Case study: a three-helix minibinder on a synthase surface from Ferrovibrio

The target is a protein from Ferrovibrio annotated as an isopropylmalate/homocitrate/citramalate synthase, and the sequence shown may be one domain of it. The site poses a mixed chemical problem. Its strands present an oily, aromatic surface, with Tyr64, Leu88, Tyr92, Tyr107, Leu109 and Leu129, but acidic residues lie among and beside them: Glu66, Glu96, Asp127 and Asp130. Around this surface run loops, Leu37 to Met40, Glu96 to Pro100, and Ala131 to His132, whose backbone can hydrogen-bond. A binder must cover the oily part while answering the charge and the exposed backbone.

The structures are predictions, and the verdicts on binding are computed from them; nothing here was measured.

Target sequence: MSDRDSAGLVKRYFDALNARDVDGCLSLLADDVVHDLSGMHGDGRSEAGKAAFRAWLDQTARCYEEKAVDLFVIASEDGTRAEAEFTLLGVYLETEDGLPDAEGQNYSLPAGAIFEIRDGKVTRVSDMLDAHPDSGSHLFSN

The starting binder has 66 residues. Helix 3 lies over the strands, and helix 1 runs near the loops and the target's C-terminal end.

Starting binder: SKSNNEIAYEILKEEYEWALKNSDNKEILEEIRELLEDAKEAIEDGDGDKAYRLKIFIMIDLEKLR

Predicted complex (target, then binder):
Amino acid sequence: MSDRDSAGLVKRYFDALNARDVDGCLSLLADDVVHDLSGMHGDGRSEAGKAAFRAWLDQTARCYEEKAVDLFVIASEDGTRAEAEFTLLGVYLETEDGLPDAEGQNYSLPAGAIFEIRDGKVTRVSDMLDAHPDSGSHLFSN
Amino acid sequence: SKSNNEIAYEILKEEYEWALKNSDNKEILEEIRELLEDAKEAIEDGDGDKAYRLKIFIMIDLEKLR
């Protein structure tokens, strides 16, 4: 799969998410897809399979209204990996267990995701927030 | 060997430490402190989704101090 085909696959993934098209999103995933929320070395739980991914999508849509905007995608030359950078726009609508009470909090945050791709399907999605300020800067340096 | 959740946690903790020196909003600073402890616990428990989401709320609160 070429880098252009894989970048297109990732763009369709975000189009489906932004449209709240759960079936459309799942159709782009391998049956054994991993949703990596843990990062490396056990800092969280990695969820495997489309059923787990659907459950996460359904829970997220209940508690949040989110869109990825200003999307920029780069795929590796062999098309087996891709990285997306975007602005995550969100509203927190319903309290999730273990999180602050929902008061309709708005956010606009730099975010990204890393994709593994095989046989025209996404096999892994790793979500991240870009918490890193500009070099030498802090939020109060303005 | 650090995970991306751990790296982001350390960055946000550093931003909180700067906020302590530059803000007098005790209520928001205390809320950030509690969220950071919750995020650290979520990382240690292997709850990556909770850690990811707690960082959103830390970033929201840090923005309120700007």
């Amino acid at each position: 799969m070429s880098d252009r085909d894989s970048a297109g696959l990732v763009k369709r993934y975000f189009d489906a998410l932004n449209a709240r098209d759960v079936d459309g999103c799942l159709s782009l995933l391998a049956d054994d897809v991993v949703h990596d929320l843990s990062g490396m070395h056990g800092d969280g739980r990695s969820e495997a399979g489309k059923a787990a991914f659907r459950a996460w999508l359904d829970q997220t849509a209940r508690c949040y209204e989110e869109k990825a905007v200003d999307l920029f995608v780069i795929a590796s030359e062999d098309g087996t990996r891709a990285e997306a950078e975007f602005t995550l726009l969100g509203v927190y609508l319903e309290t999730e267990d273990g999180l602050p009470d929902a008061e309709g909090q708005n956010y606009s945050l730099p975010a990204g995701a890393i994709f593994e791709i095989r046989d025209g399907k996404v096999t892994r999605v790793s979500d991240m927030l870009d918490a890193h300020p500009d070099s030498g800067s802090h939020l109060f340096s303005n | 060997s650090k995970s991306n959740n751990e790296i982001a946690y350390e960055i946000l903790k550093e931003e909180y430490e700067w906020a302590l020196k530059n803000s007098d909003n005790k209520e928001i600073l205390e809320e950030i402190r509690e969220l950071l402890e919750d995020a650290k616990e979520a990382i240690e428990d292997g709850d990556g989704d909770k850690a990811y989401r707690l960082k959103i709320f830390i970033m929201i609160d840090l923005e309120k101090l700007r």

Each round applied its edits to the incumbent, the best design up to that point.

1. Round 1 combined E14T + A19E, both in helix 1. Glu14 had no steady contact with the target, while Ala19 packed against the target's Phe140. Predicted affinity decreased, and the incumbent stayed. Neither Thr14 nor Glu19 made a steady contact. The binder also shifted, and its Asp49 lost its contacts with the target's Leu37 and Trp56. A charged side chain was probably a poor replacement for a small nonpolar one beside Phe140.

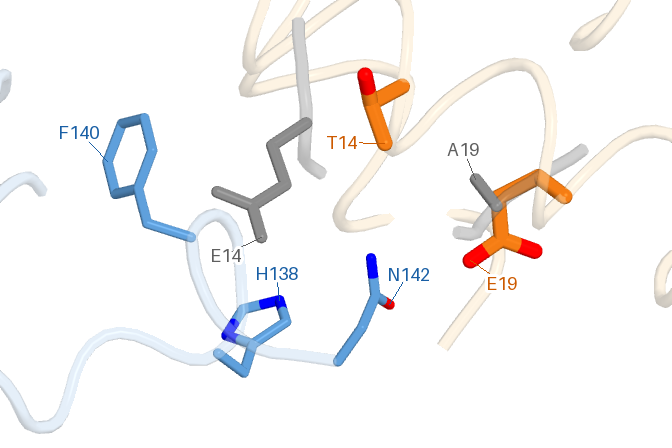
A19E and E14T near the target's Phe140, with old side chains in gray, new ones in orange and target residues in blue. Each close-up shows one of several predicted models, with close polar atoms joined by dashes; the discussion ignores those that don't recur across predictions.

2. Round 2 combined R53M + R66A. In helix 3, Arg53 packed on the target's Tyr64 and Leu99 and formed a salt bridge with Glu66. Arg66, at the C-terminal end, packed on Leu139 and hydrogen-bonded to its backbone. The result was a large predicted loss, so the incumbent was kept. The model no longer placed the binder with confidence, which leaves no new contacts to interpret. A likely factor is that Met53 cannot answer the acidic Glu66, though the round does not separate the two edits.

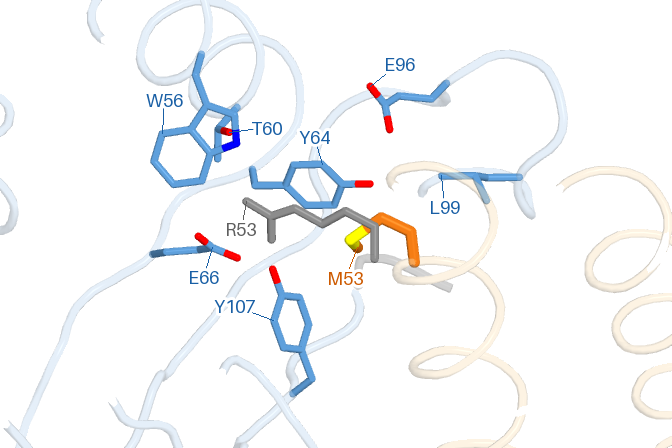
R53M in helix 3, drawn with the target's Tyr64, Glu66, Glu96 and Leu99.

3. Round 3 combined N5H + E15V in helix 1. Asn5 hydrogen-bonded to the backbone of the target's Leu37. Glu15 hydrogen-bonded to His138 and to the backbone of Leu139, and also packed on His138. Computed binding went down sharply, and the edits were dropped. Again the model gave no dependable placement. Val15 could not have kept the hydrogen bonds of Glu15, since its side chain is nonpolar; what His5 contributed is unknown.

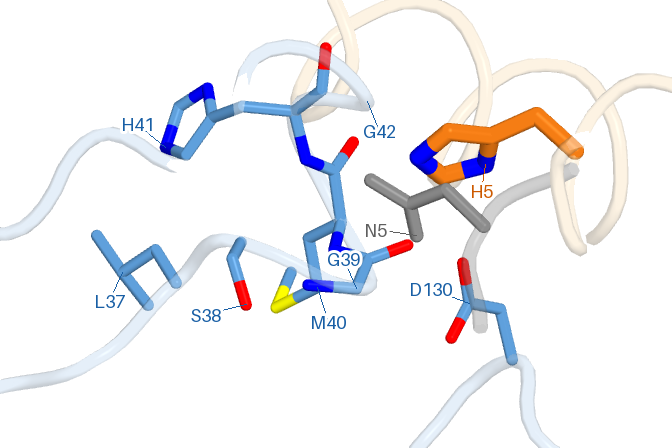
N5H in helix 1, drawn with the target's Leu37, Ser38 and His41.

4. Round 4 combined N5Q + E14I. Asn5 still held the backbone of the target's Leu37, and Glu14 still touched nothing steadily. This pair brought a predicted loss, and the incumbent remained. Gln5 packed on the target's His41 instead of bonding to Leu37, Ile14 found no partner, and the binder shifted. Gln carries the same amide as Asn on a longer side chain, which may have suited this spot less well.

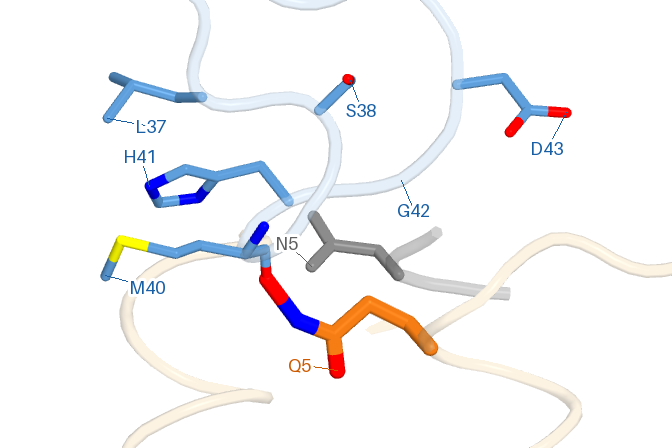
N5Q in helix 1, drawn with the target's Leu37 and His41.

5. Round 5 combined L35M + I60V. Leu35, in helix 2, packed on the target's Pro100, and Ile60, in helix 3, packed on Tyr107. Predicted affinity decreased; neither edit was carried forward. Met35 kept Pro100, but Val60 made only slight contact with Asn106 and Tyr107. In the shifted position Arg53 gained a hydrogen bond to Tyr107, while Asp49 lost Leu37 and Trp56. The smaller Val60 probably filled less of the space beside Tyr107.

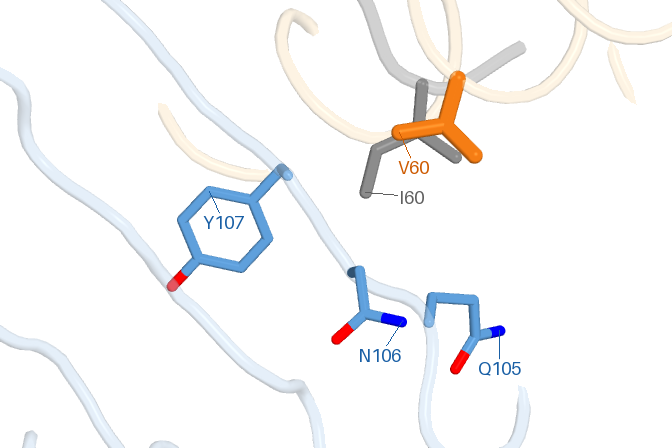
I60V in helix 3, drawn with the target's Gln105, Asn106 and Tyr107.

6. Round 6 combined E6K + R66W. Glu6, in helix 1, lay only loosely near the target's Asp43, whereas Arg66 packed on Leu139 and hydrogen-bonded to its backbone. Computed binding was essentially unchanged, and the incumbent was retained. Neither Lys6 nor Trp66 kept a steady contact. The contacts of Arg66 may therefore have been worth little, as might be expected at a chain end.

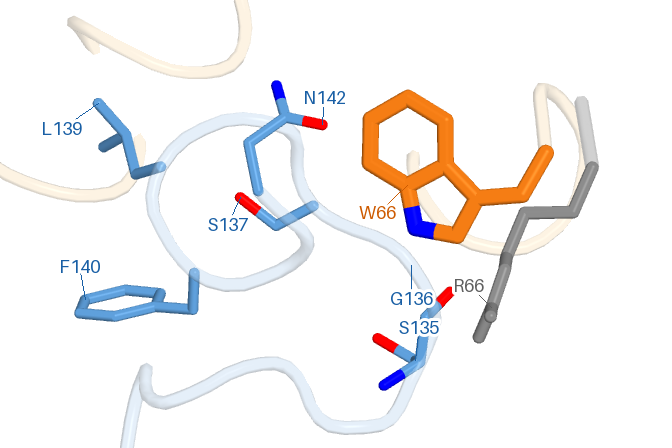
R66W at the binder's C-terminal end, drawn with the target's Leu139 and Phe140.

7. Round 7 combined E15Y + D49E. Glu15 bonded to the target's His138 and the backbone of Leu139. Asp49, in helix 3, packed on Leu37 and hydrogen-bonded to Trp56, although its negative charge lay close to that of Glu96. The pair gave a predicted loss and was set aside. Tyr15 packed on Phe140, and the binder shifted. Glu49 kept only the unfavorable closeness to Glu96, so it probably retained the cost of the charge without the compensating contacts.

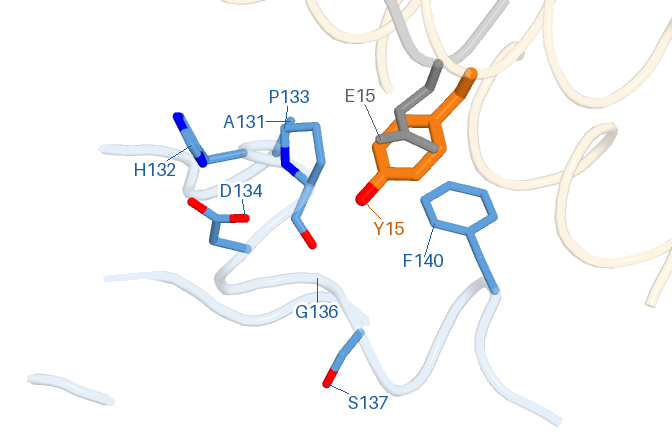
E15Y in helix 1, drawn with the target's Ala131, His132 and Phe140.

8. Round 8 combined E14I + K50H. Glu14 had no steady contact, and Lys50, in helix 3, packed on the target's Gly98. Predicted affinity decreased, leaving the incumbent in place. His50 packed on Gly98 and also on Leu99, while Ile14 touched nothing steadily. The contacts do not explain the loss.

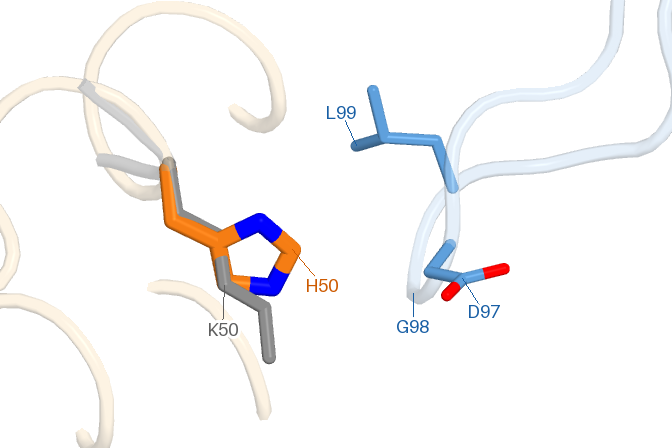
K50H in helix 3, drawn with the target's Asp97, Gly98 and Leu99.

9. Round 9 combined D49M + R53Y, both in helix 3. Asp49 packed on the target's Leu37 and hydrogen-bonded to Trp56; Arg53 packed on Tyr64 and Leu99 and paired with Glu66. Computed binding went down, and both edits were discarded. Met49 packed on Trp56 and Gln59. Tyr53 packed on Tyr64 and Glu66 and hydrogen-bonded to Glu66. A hydrogen bond from a neutral side chain is probably a weaker answer to an acid than a full positive charge.

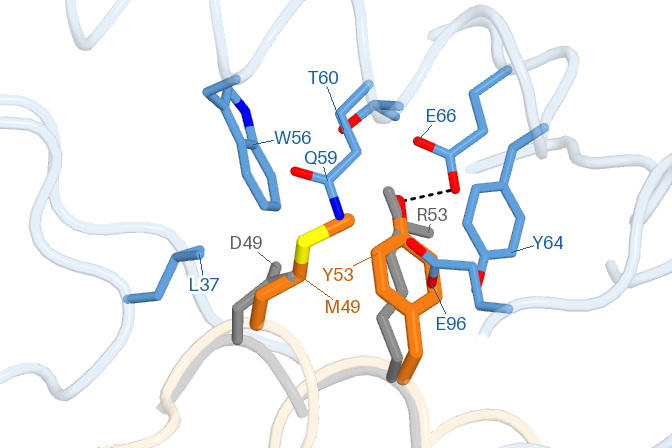
R53Y and D49M in helix 3, drawn with the target's Trp56, Tyr64, Glu66 and Glu96.

10. Round 10 combined L35W + L62V. Leu35 packed on the target's Pro100, and Leu62, in helix 3, packed on Leu139. The prediction hardly moved, so the incumbent stood. Trp35 still packed on Pro100, but Val62 lost its steady contact. The binder shifted: Arg53 gained a hydrogen bond to Thr60 and a salt bridge with Glu96, while Lys50 lost Gly98. These gains and losses may have roughly cancelled.

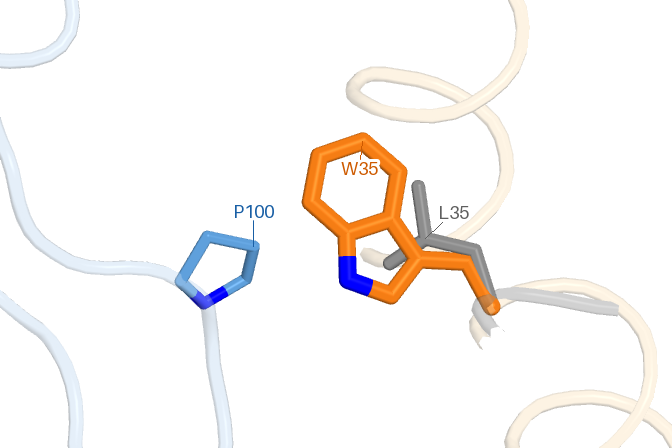
L35W in helix 2, drawn with the target's Pro100.

11. Round 11 combined E15L + M59L. Glu15 bonded to the target's His138 and the backbone of Leu139; Met59, in helix 3, packed on Leu109 and Leu129. No real change in predicted affinity followed, and the incumbent was kept. Leu15 packed on Gly136, and Leu59 held Leu109 but not Leu129. Leu and Met are both sizeable and nonpolar, which may be why position 59 accepted the exchange.

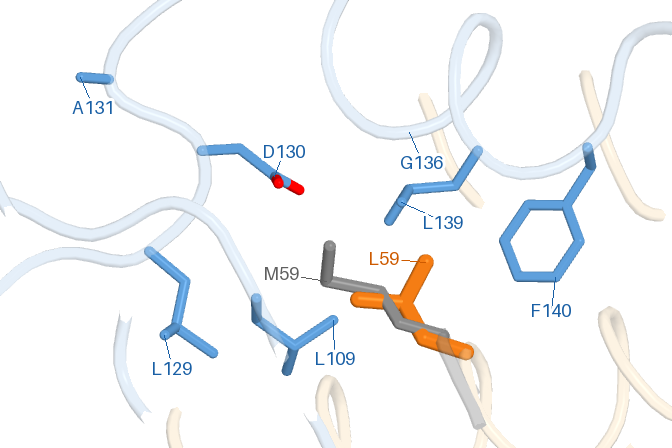
M59L in helix 3, drawn with the target's Leu109 and Leu129.

12. Round 12 combined W18L + R53F. Trp18, in helix 1, made slight contact with the target's Phe140, and Arg53 packed on Tyr64 and Leu99 and paired with Glu66. A large predicted loss resulted, and the incumbent held. The model found no confident placement, so the new contacts are unknown. Phe53 has no charge to offer Glu66, a probable contributor, though W18L may have mattered too.

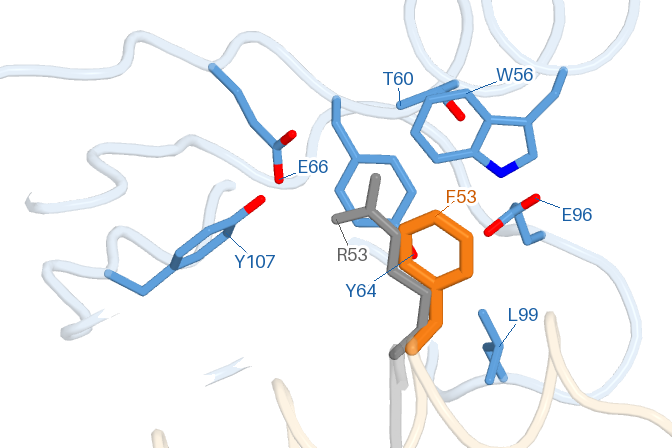
R53F in helix 3, drawn with the target's Tyr64, Glu66, Glu96 and Leu99.

13. Round 13 combined I11E + I56L. Ile11, in helix 1, lightly touched the target's Pro133, and Ile56, in helix 3, packed on Tyr107, Leu109 and Leu129. Predicted affinity increased, and this design became the incumbent. Glu11 packed on His132, and Leu56 on Tyr64, Tyr107 and Leu129. The binder shifted, bringing Tyr52 and Asp49 against Trp56, while Asp49 moved out of close range of Glu96. Leu56 probably suited the site because it stayed nonpolar against an oily surface, but the two edits cannot be credited separately.

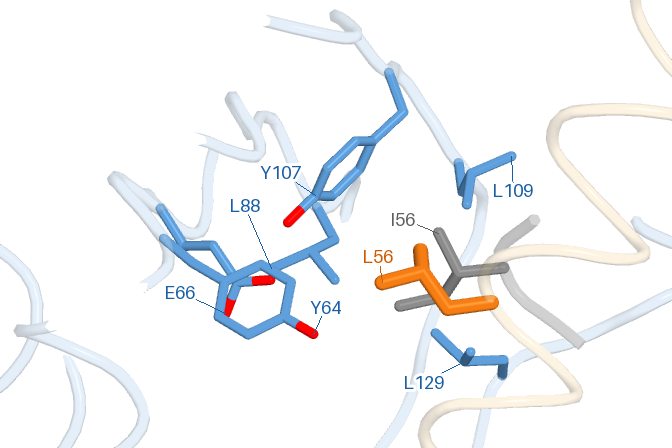
I56L in helix 3, drawn with the target's Tyr64, Tyr107, Leu109 and Leu129.

14. Round 14 combined Y52R + R53D. In the new incumbent, Tyr52 packed on the target's Leu37, Trp56, Asp127, Met128 and Leu129. Arg53 packed on Trp56, Tyr64 and Leu99, hydrogen-bonded to Thr60 and formed a salt bridge with Glu96. Computed binding fell steeply, and the edits went no further. No confident placement emerged. Asp53 would put a negative charge where the target is already acidic, a likely source of repulsion.

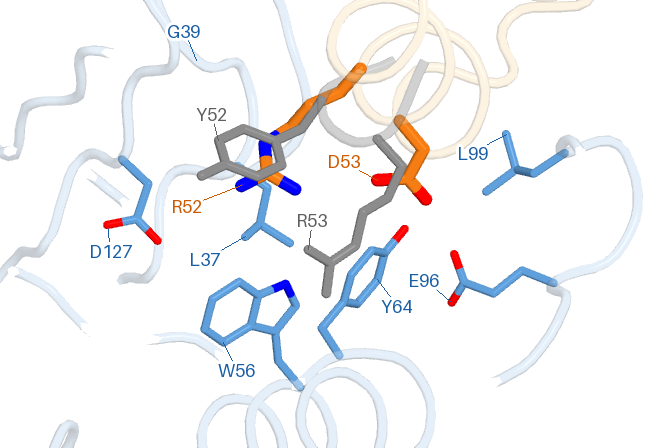
R53D and Y52R in helix 3, drawn with the target's Leu37, Trp56, Glu96 and Asp127.

15. Round 15 combined R53E + I60F. Arg53 had the contacts just described, including the salt bridge with the target's Glu96, and Ile60 packed on Tyr107. There was a large predicted loss, and the incumbent was unchanged. The model again could not place the binder confidently. Glu53, like Asp, reverses the charge facing Glu96, which probably hurt; the share due to the bulkier Phe60 is unknown.

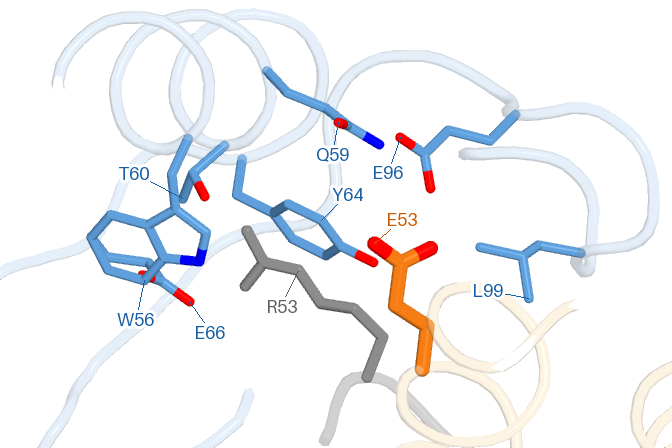
R53E in helix 3, drawn with the target's Trp56, Thr60, Glu66 and Glu96.

16. Round 16 combined L36F + M59A. Leu36, in helix 2, had no steady contact, while Met59 packed on the target's Leu109 and Leu129. The pair brought a predicted loss and was not adopted. Phe36 also touched nothing steadily, and Ala59 kept only Leu109. Elsewhere, Ser3 lost its hydrogen bond to the backbone of Ser38, and Asp49 exchanged packing on Trp56 for a hydrogen bond. Ala59 was probably too small to cover both leucines.

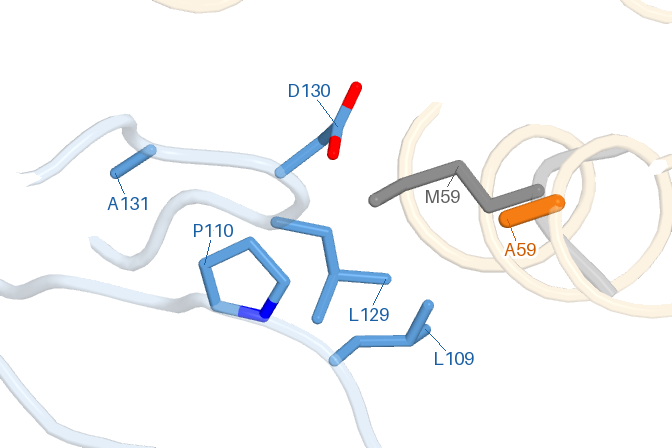
M59A in helix 3, drawn with the target's Leu109 and Leu129.

17. Round 17 combined N4Y + K50R. Asn4, at the start of helix 1, packed on the target's Gly39 and made a backbone-to-backbone hydrogen bond with Ser38. Lys50 only lightly touched Gly98. The outcome was a predicted gain, and the design replaced the incumbent. Tyr4 packed on Met128 and hydrogen-bonded to the backbone of Leu129, while its own backbone bonded to that of Gly39. Arg50 hydrogen-bonded to the backbone of Gly98. Ser3 lost its bond to Ser38. Tyr4 probably helped by joining an aromatic ring to a polar group, though Arg50 may share the credit.

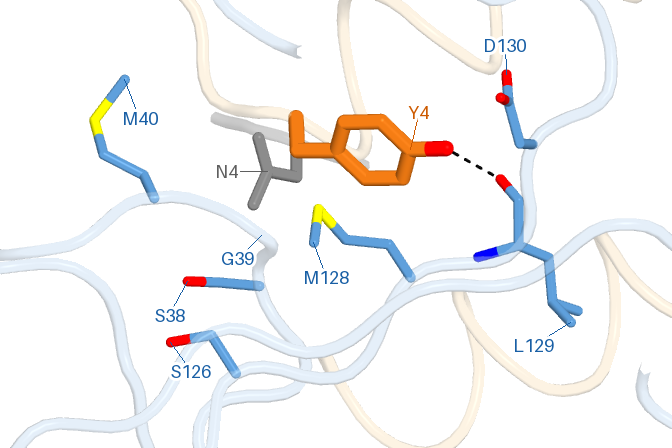
N4Y in helix 1, drawn with the target's Gly39, Met128 and Leu129.

18. Round 18 combined G48R + Y52N, both in helix 3. Gly48 lightly touched the target's Leu37 and Ser38, and Tyr52 packed on Leu37, Trp56, Asp127, Met128 and Leu129. Computed binding dropped heavily, and the incumbent was kept. Arg48 packed on Ser38 and formed a salt bridge with Asp43, but Asn52 made only slight contacts. The binder shifted, and Asn5 lost its bond to Leu37. The small, polar Asn52 probably could not replace the broad aromatic packing of Tyr52.

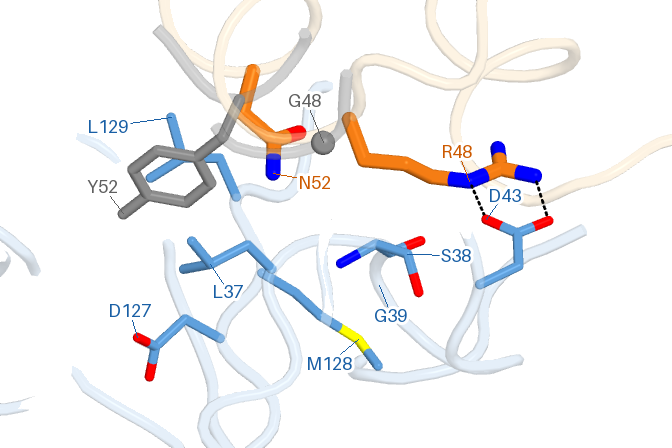
Y52N and G48R in helix 3, drawn with the target's Leu37, Asp43, Asp127 and Leu129.

19. Round 19 combined E15Q + K55H. In this incumbent Glu15 only lightly touched the target's His132, and Lys55, in helix 3, packed on Leu129. Predicted affinity increased, and the edits were carried forward. Gln15 hydrogen-bonded to the backbone of Ala131, whereas His55 retained only slight contact with Leu129. Tyr4 gained packing on Leu129 and a hydrogen bond to the backbone of Ala131, and Glu11 packed on Ala131. The neutral, polar Gln15 probably suited this exposed backbone; nothing in the contacts shows a benefit from His55.

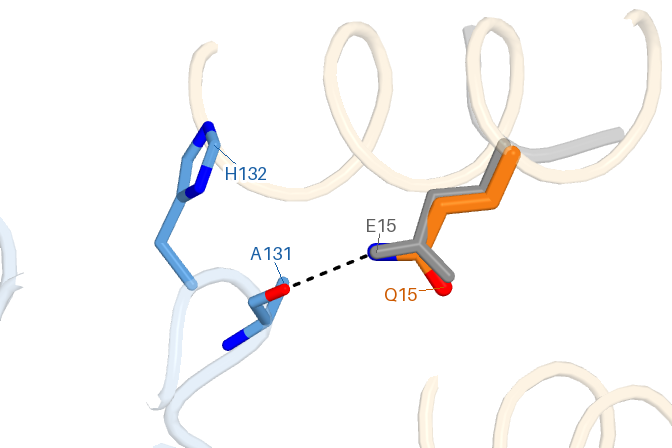
E15Q in helix 1, drawn with the target's Ala131 and His132.

The design from round 19 was the best overall, with computed binding far above that of the start. It carries N4Y + I11E + E15Q + K50R + K55H + I56L.

Final binder: SKSYNEIAYEELKEQYEWALKNSDNKEILEEIRELLEDAKEAIEDGDGDRAYRLHLFIMIDLEKLR

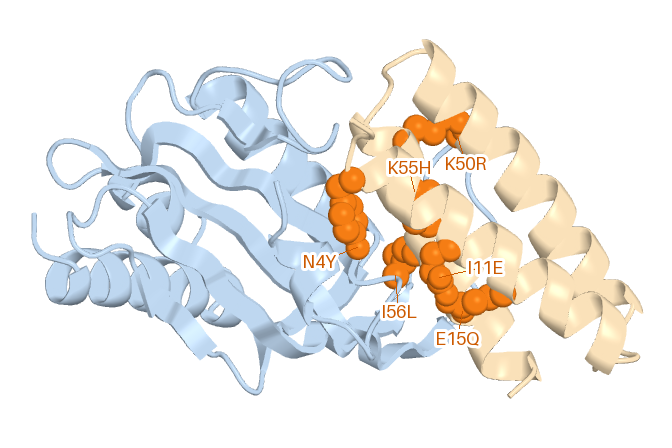
The whole final complex, with the target in pale blue, the binder in pale orange and the side chains that differ from the start as orange spheres.

What this target wants from a binder

The predictions favor a helix 3 that is oily along the strands and positively charged beside the acids. Position 53 is the clearest case. Arg53 reaches the target's Glu96, or Glu66 in the starting pose, and every round that replaced it lost: Met, Phe, Asp and Glu heavily, Tyr less so. Each had a partner edit, but the pattern favors keeping the positive charge. Position 52 favors a large aromatic side chain; Arg and Asn both appeared in heavy losses.

Positions 56, 57, 59 and 60 cover the oily strands. Leu56 came with a gain. Phe57 was never varied, but it packs on Tyr64, Tyr92, Leu99 and Pro100. Position 59 accepted Leu in place of Met, while Ala was in a losing pair. Ile60 looks well sized, since both Val and Phe were in losing pairs, though their partners cloud the reading. At position 35, Leu or Trp can cover Pro100.

The loops favor polar side chains that reach backbone. Asn5 holds Leu37, and His and Gln there both came with losses. Tyr4, Gln15 and Arg50 reach Leu129 and Ala131, Ala131, and Gly98, respectively, and arrived with gains. Asp49 is best left alone on present evidence, as Glu and Met were both in losing pairs.

Above all, the predictions advise against negative charge at position 53 and against small or charged replacements for Tyr52. Contacts alone are an incomplete guide: the changes at position 14, which never touched the target steadily, all came in losing pairs, while losing the contacts of Arg66 to Trp cost little.